# Designing a minibinder against an actinomycete ferric siderophore reductase domain protein

This site asks one small binder to satisfy several kinds of chemistry at once. The target, a ferric siderophore reductase C-terminal domain-containing protein from Actinomycetes, presents nonpolar helical surfaces, glycine-rich loops with exposed backbone, and a polar region carrying positive charge. All structures and outcomes described here come from computation, and none has been measured.

Target sequence: MNDQLAAFGPFFGVVRHEDSSAAPWRPMTELADDPSVLAARVDRVRSALAASGQRRPEQIDGRVAASVAHLGLVARLIAPMIGTAALGEPVSWSLADLSWQDQLGGPYPLAVSTSASAGPPAVEAITEAFGPFGVSPKVLWGNVGSAANSAAKQIVQARPDLTGLARKAADAVLADSRVDGGVLRSGPAFRRNSCCLIYQLADGAGGYCGDCVLTAPG

Starting binder, 69 residues: DKDKKIVGVALPMDIDDDDNPFMVYVRFSKENGKKITEVRVFYKGKEIVVRVEGNFKDAKKAVKEAIKK

The binder meets the target mainly through its first two strands and the acidic loop between them, with further contacts from its third strand. Mutations are always in the binder, and the starting design is the first running best.

Mutant 1. With tyrosine in place of Met23, isoleucine in place of Phe42 and leucine in place of Lys44, predicted binding is sharply reduced. The complex cannot be modelled reliably. Met23 lies among the target's Phe11, Leu71, Ala75 and Ser150, where a rigid ring may fit poorly. Phe42 covers target Gly9 and Pro10, while Lys44 hardly participates.

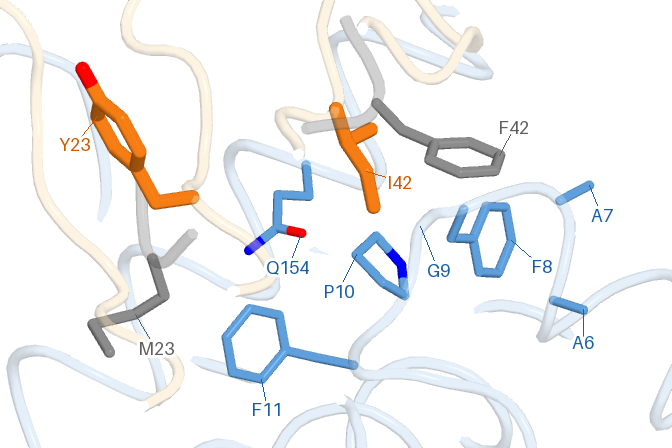
Ile42 and Tyr23, overlaid on the earlier pose near target Gly9, Pro10 and Phe11, with old side chains gray, new ones orange and target residues blue. These views use one predicted model apiece and draw its polar contacts as dashes; a bond that most other predictions lack is treated as absent in the text.

Mutant 2. Proline in place of Gly8, histidine in place of Asn20 and glutamine in place of Met23 score far below the running best. No dependable pose emerges. Proline lacks an amide hydrogen, which could disrupt the backbone pairing of Gly8 with target Gly105. Glutamine brings polarity to largely nonpolar surroundings, and histidine may not reproduce Asn20's hydrogen bond to target Asn149.

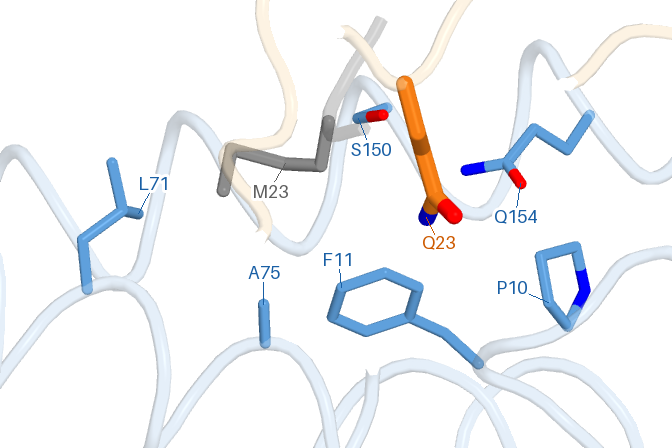
Glutamine in place of Met23, with target Phe11, Leu71, Ala75 and Ser150.

Mutant 3. Lysine in place of Leu11, glycine in place of Phe28 and phenylalanine in place of Lys60 are computed to be strongly unfavorable. The binder's placement becomes uncertain. Plausible costs are a charge where Leu11 meets target Val68 and Ile198, and the loss of the ring resting on target Ser52. Lys60, in the helix, has no lasting contact to lose.

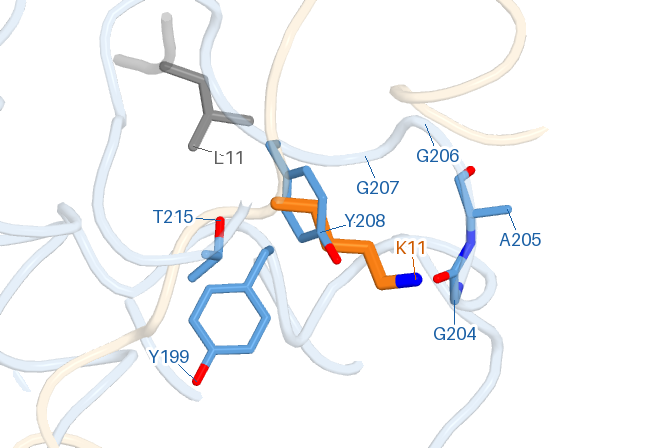
Lysine in place of Leu11, overlaid on the earlier pose near target Ala205, Gly206 and Tyr208.

Mutant 4. With aspartate in place of Ala10, serine in place of Tyr25 and phenylalanine in place of Arg27, predicted binding is improved. Asp10 keeps alanine's contact with target Phe11 and reaches Gly105 and Gly106. Both Asp10 and Ser25 hydrogen-bond to the target's Gly106 backbone, suggesting that short polar groups suit this exposed loop. Tyrosine's broad packing is given up, as are the hydrogen bonds from Arg27 and Gly8 to target Gly105, although Phe27 still lies against that residue. All three mutations enter the running best.

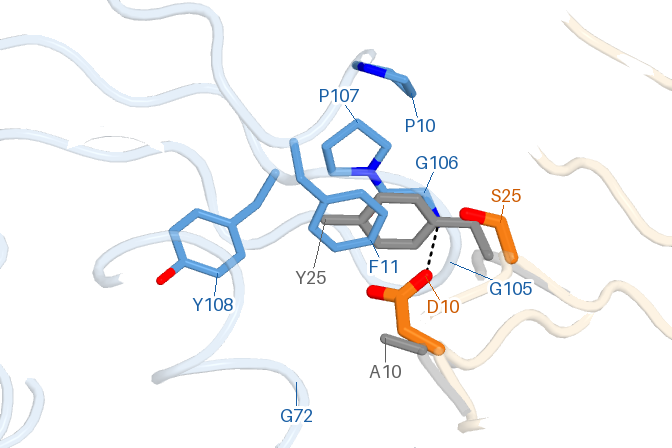
Ser25 and Asp10 beside target Phe11, Gly105, Gly106 and Pro107.

Mutant 5. Serine in place of Val9, isoleucine in place of Lys35 and leucine in place of Tyr43 score far below the running best. Ser9 only grazes target Val45 and Ala48, which valine sits against. Ile35 loses lysine's hydrogen bond to the target's Ser52 backbone and its contact with Gln54, and Leu43 scarcely reaches target Gln157. The weakening of several separate contacts probably adds up.

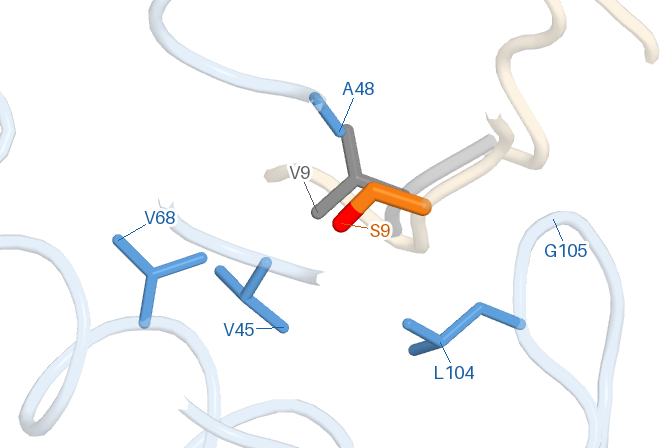
Serine in place of Val9, with target Val45, Ala48 and Val68.

Mutant 6. Alanine in place of Asp10, aspartate in place of Asn20 and tyrosine in place of Ser25 leave predicted binding essentially unchanged. The pose shifts. Ala10 loses the hydrogen bond to target Gly106, but Tyr25 keeps one and adds packing on target Phe11 and Pro107. Asp20 retains the bond to target Asn149 and gains a salt bridge with Lys153. Gains and losses appear to balance, and the running best stays.

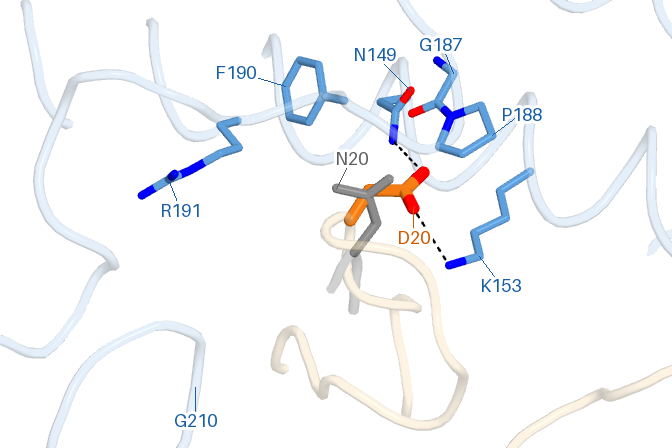
Aspartate in place of Asn20, with target Asn149, Lys153 and Pro188.

Mutant 7. Leucine in place of Gly8, glutamate in place of Asp18 and phenylalanine in place of Tyr43 are computed to be highly unfavorable. No trustworthy complex results. Gly8 skims target Ala48, Leu104 and Gly105, perhaps leaving too little room for leucine. The other mutations are conservative, though they alter residues touching target Lys153, Pro188 and Gln157.

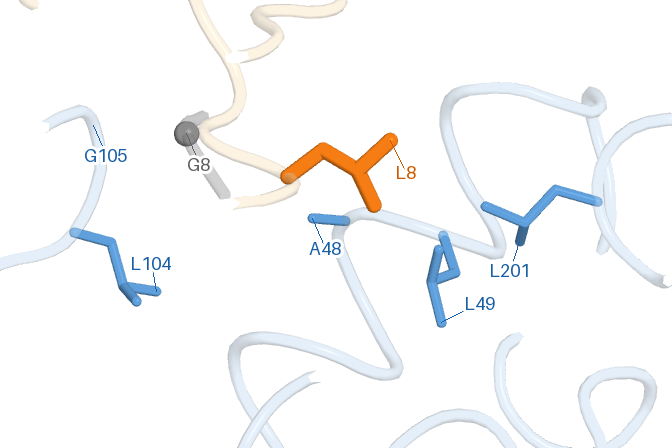
Leucine in place of Gly8, with target Ala48, Leu104 and Gly105.

Mutant 8. With lysine in place of Asn20, asparagine in place of Met23 and valine in place of Phe28, predicted binding is greatly reduced. The pose is unresolved. Lys20 may be repelled by target Lys153, and Asn23 is short and polar for a position facing target Leu71 and Ala75. Valine also offers less surface to target Ala48 and Ser52 than phenylalanine does.

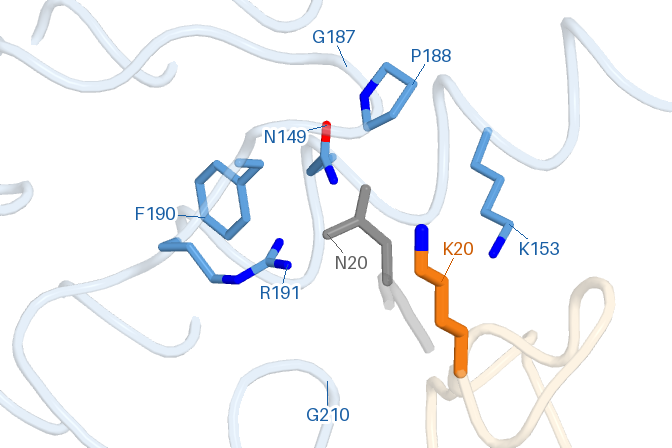
Lysine in place of Asn20, overlaid on the earlier pose near target Asn149, Lys153 and Arg191.

Mutant 9. Phenylalanine in place of Val9, aspartate in place of Asn20 and aspartate in place of Phe22 score below the running best. In a shifted pose, Phe9 trades target Val45 for Leu49, Ser52 and Val68. Both new aspartates form salt bridges with target Lys153, but Asp16 loses its own, so the acids may be competing. Position 20 also loses its bond to target Asn149, and position 22 its packing on target Gln154 and Gln157.

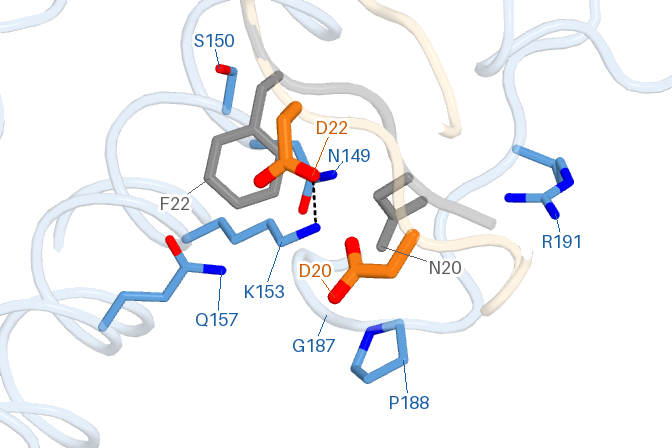
Asp20 and Asp22 with target Asn149, Lys153 and Gln157.

Mutant 10. Isoleucine in place of Val7, aspartate in place of Pro12 and isoleucine in place of Phe42 are computed to be very unfavorable. The model finds no convincing arrangement. Pro12 nestles against target Leu71, Ile198 and Cys209, where burying a carboxylate would likely be costly. The ring covering target Phe8, Gly9 and Pro10 is also removed, while the change beside target Ala48 is modest.

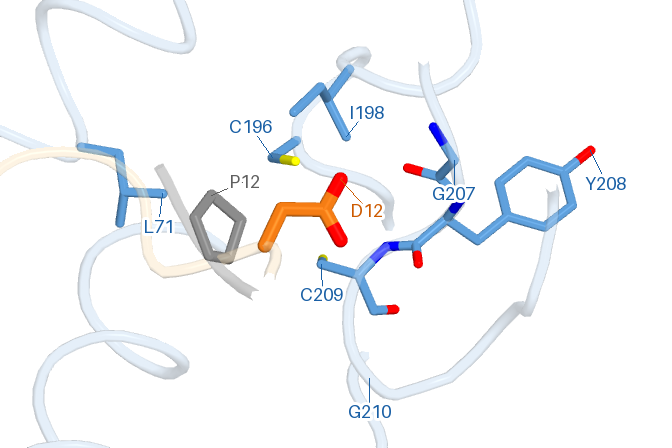
Aspartate in place of Pro12, overlaid on the earlier pose near target Leu71, Ile198 and Cys209.

Mutant 11. Alanine in place of Gly8, isoleucine in place of Val9 and threonine in place of Asn20 score above the running best. Ala8 turns a glancing contact with target Gly105 into packing, and Ile9 reaches target Leu49 while keeping Val45 and Ala48. Thr20 preserves the hydrogen bonds to target Asn149 and Lys153 and rests against both, giving up contacts with Pro188 and Phe190. Small nonpolar additions seem to tighten the fit, though none is tested alone. This mutant becomes the running best.

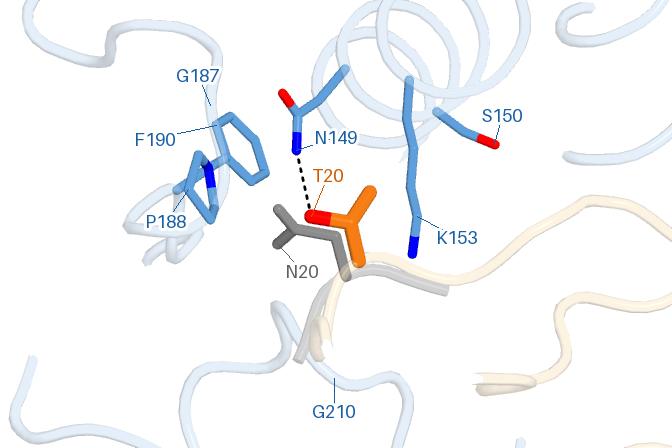
Threonine in place of Asn20, with target Asn149, Lys153 and Pro188.

Mutant 12. With alanine in place of Pro12, serine in place of Asp18 and aspartate in place of Phe22, predicted binding is heavily reduced. No reliable binding mode appears. Alanine has less bulk for the target's Leu71, Ile198 and Cys209 patch, serine cannot form a salt bridge with target Lys153, and the ring against target Lys153, Gln154 and Gln157 is gone. Any of these could contribute.

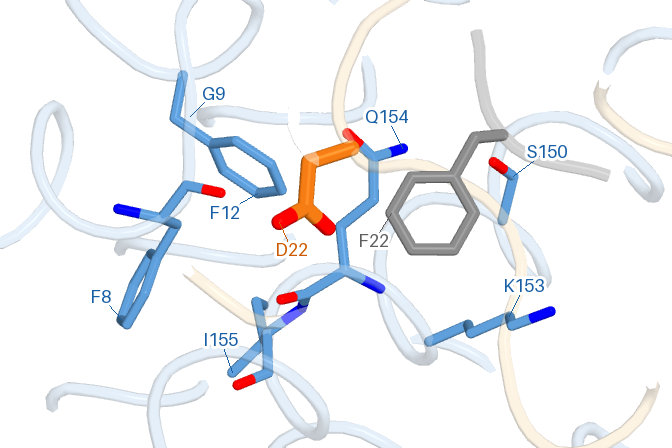
Aspartate in place of Phe22, overlaid on the earlier pose near target Ser150, Lys153 and Gln154.

Mutant 13. Aspartate in place of Thr20, tyrosine in place of Phe27 and leucine in place of Lys35 score far below the running best. Asp20 gains a salt bridge with target Lys153 but loses Asn149, and Leu35 cannot hydrogen-bond to the target's Ser52 backbone. Tyr27 adds a bond to target Gly106, while Asp10 slips off Gly105 and Pro107. The new polar contacts apparently fail to repay the lost ones.

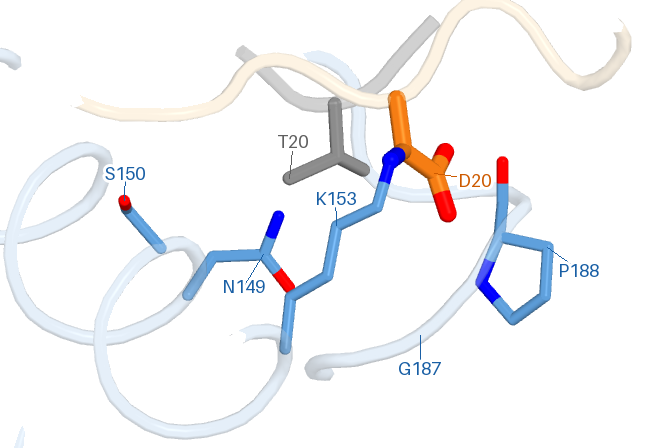
Aspartate in place of Thr20, with target Asn149, Ser150 and Lys153.

Mutant 14. Leucine in place of Val7, glutamate in place of Asp16 and tyrosine in place of Asp18 are computed to be strongly unfavorable. Leu7 still meets target Ala48. Both loop positions, however, lose their salt bridges with target Lys153: Glu16 makes no stable contact, and Tyr18 lies against the lysine and hydrogen-bonds to target Gln157. Keeping the charge at position 16 is not enough, which suggests that side-chain length matters too.

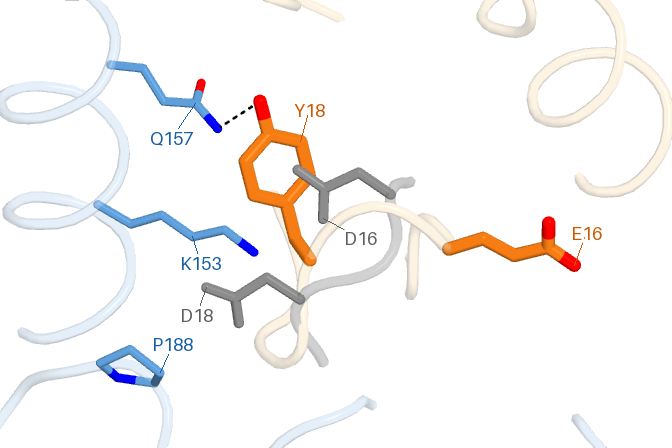
Tyr18 and Glu16 with target Lys153, Gln157 and Pro188.

Mutant 15. With leucine in place of Ile6, alanine in place of Asp10 and threonine in place of Asp19, predicted binding is much reduced. Position 6 stays clear of the target. Ala10 loses the hydrogen bond to target Gly106, and Thr19 exchanges a salt bridge with target Arg191 for a hydrogen bond. Ala10 is tolerated in mutant 6, possibly because Tyr25 compensates there, so alanine alone cannot be blamed.

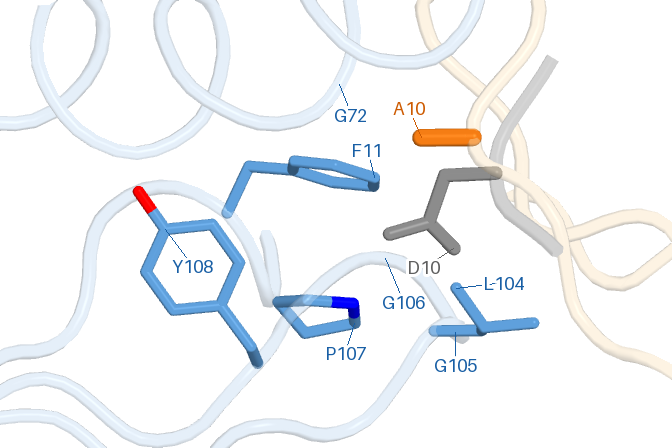
Alanine in place of Asp10, with target Phe11, Gly105, Gly106 and Pro107.

The best design overall is mutant 11, which scores above the start and has a confidently predicted interface. It carries Asp10, Ser25 and Phe27 from mutant 4, together with Ala8, Ile9 and Thr20.

Final binder: DKDKKIVAIDLPMDIDDDDTPFMVSVFFSKENGKKITEVRVFYKGKEIVVRVEGNFKDAKKAVKEAIKK

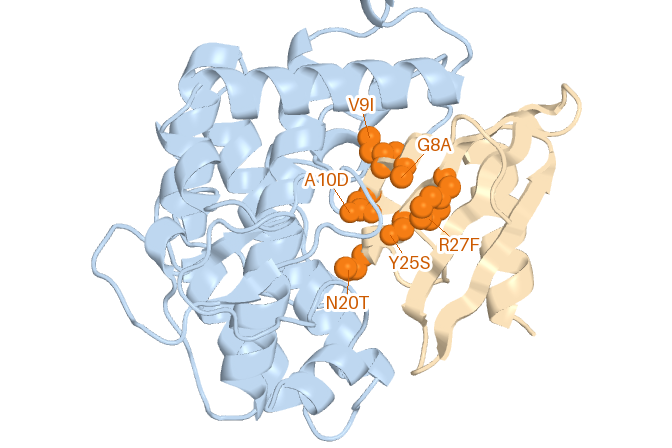
The whole final complex, with the target pale blue, the binder pale orange and side chains that differ from the start as orange spheres.

Because the mutations come in groups, the preferences of individual positions remain inferences. On the first strand, the predictions favor a small residue at position 8, a branched aliphatic one at 9 against target Val45, Ala48 and Leu49, and Leu11 and Pro12 against target Ile198. The target's Gly106 backbone suits hydrogen-bonding partners such as Asp10 and Ser25, with alanine and tyrosine a comparable pair in one context.

In the binder's loop, the predictions favor aspartates at 16 and 18 for target Lys153 and at 19 for target Arg191, with a compact polar residue at 20 that bonds to target Asn149. They also favor keeping the flexible, nonpolar Met23, the rings at 22, 28 and 42, and Lys35 for the target's Ser52 backbone. They weigh against bulk or proline at 8, polar or charged groups at 9, 11, 12 and 23, and extra salt bridges to target Lys153 that come at the expense of existing packing and hydrogen bonds.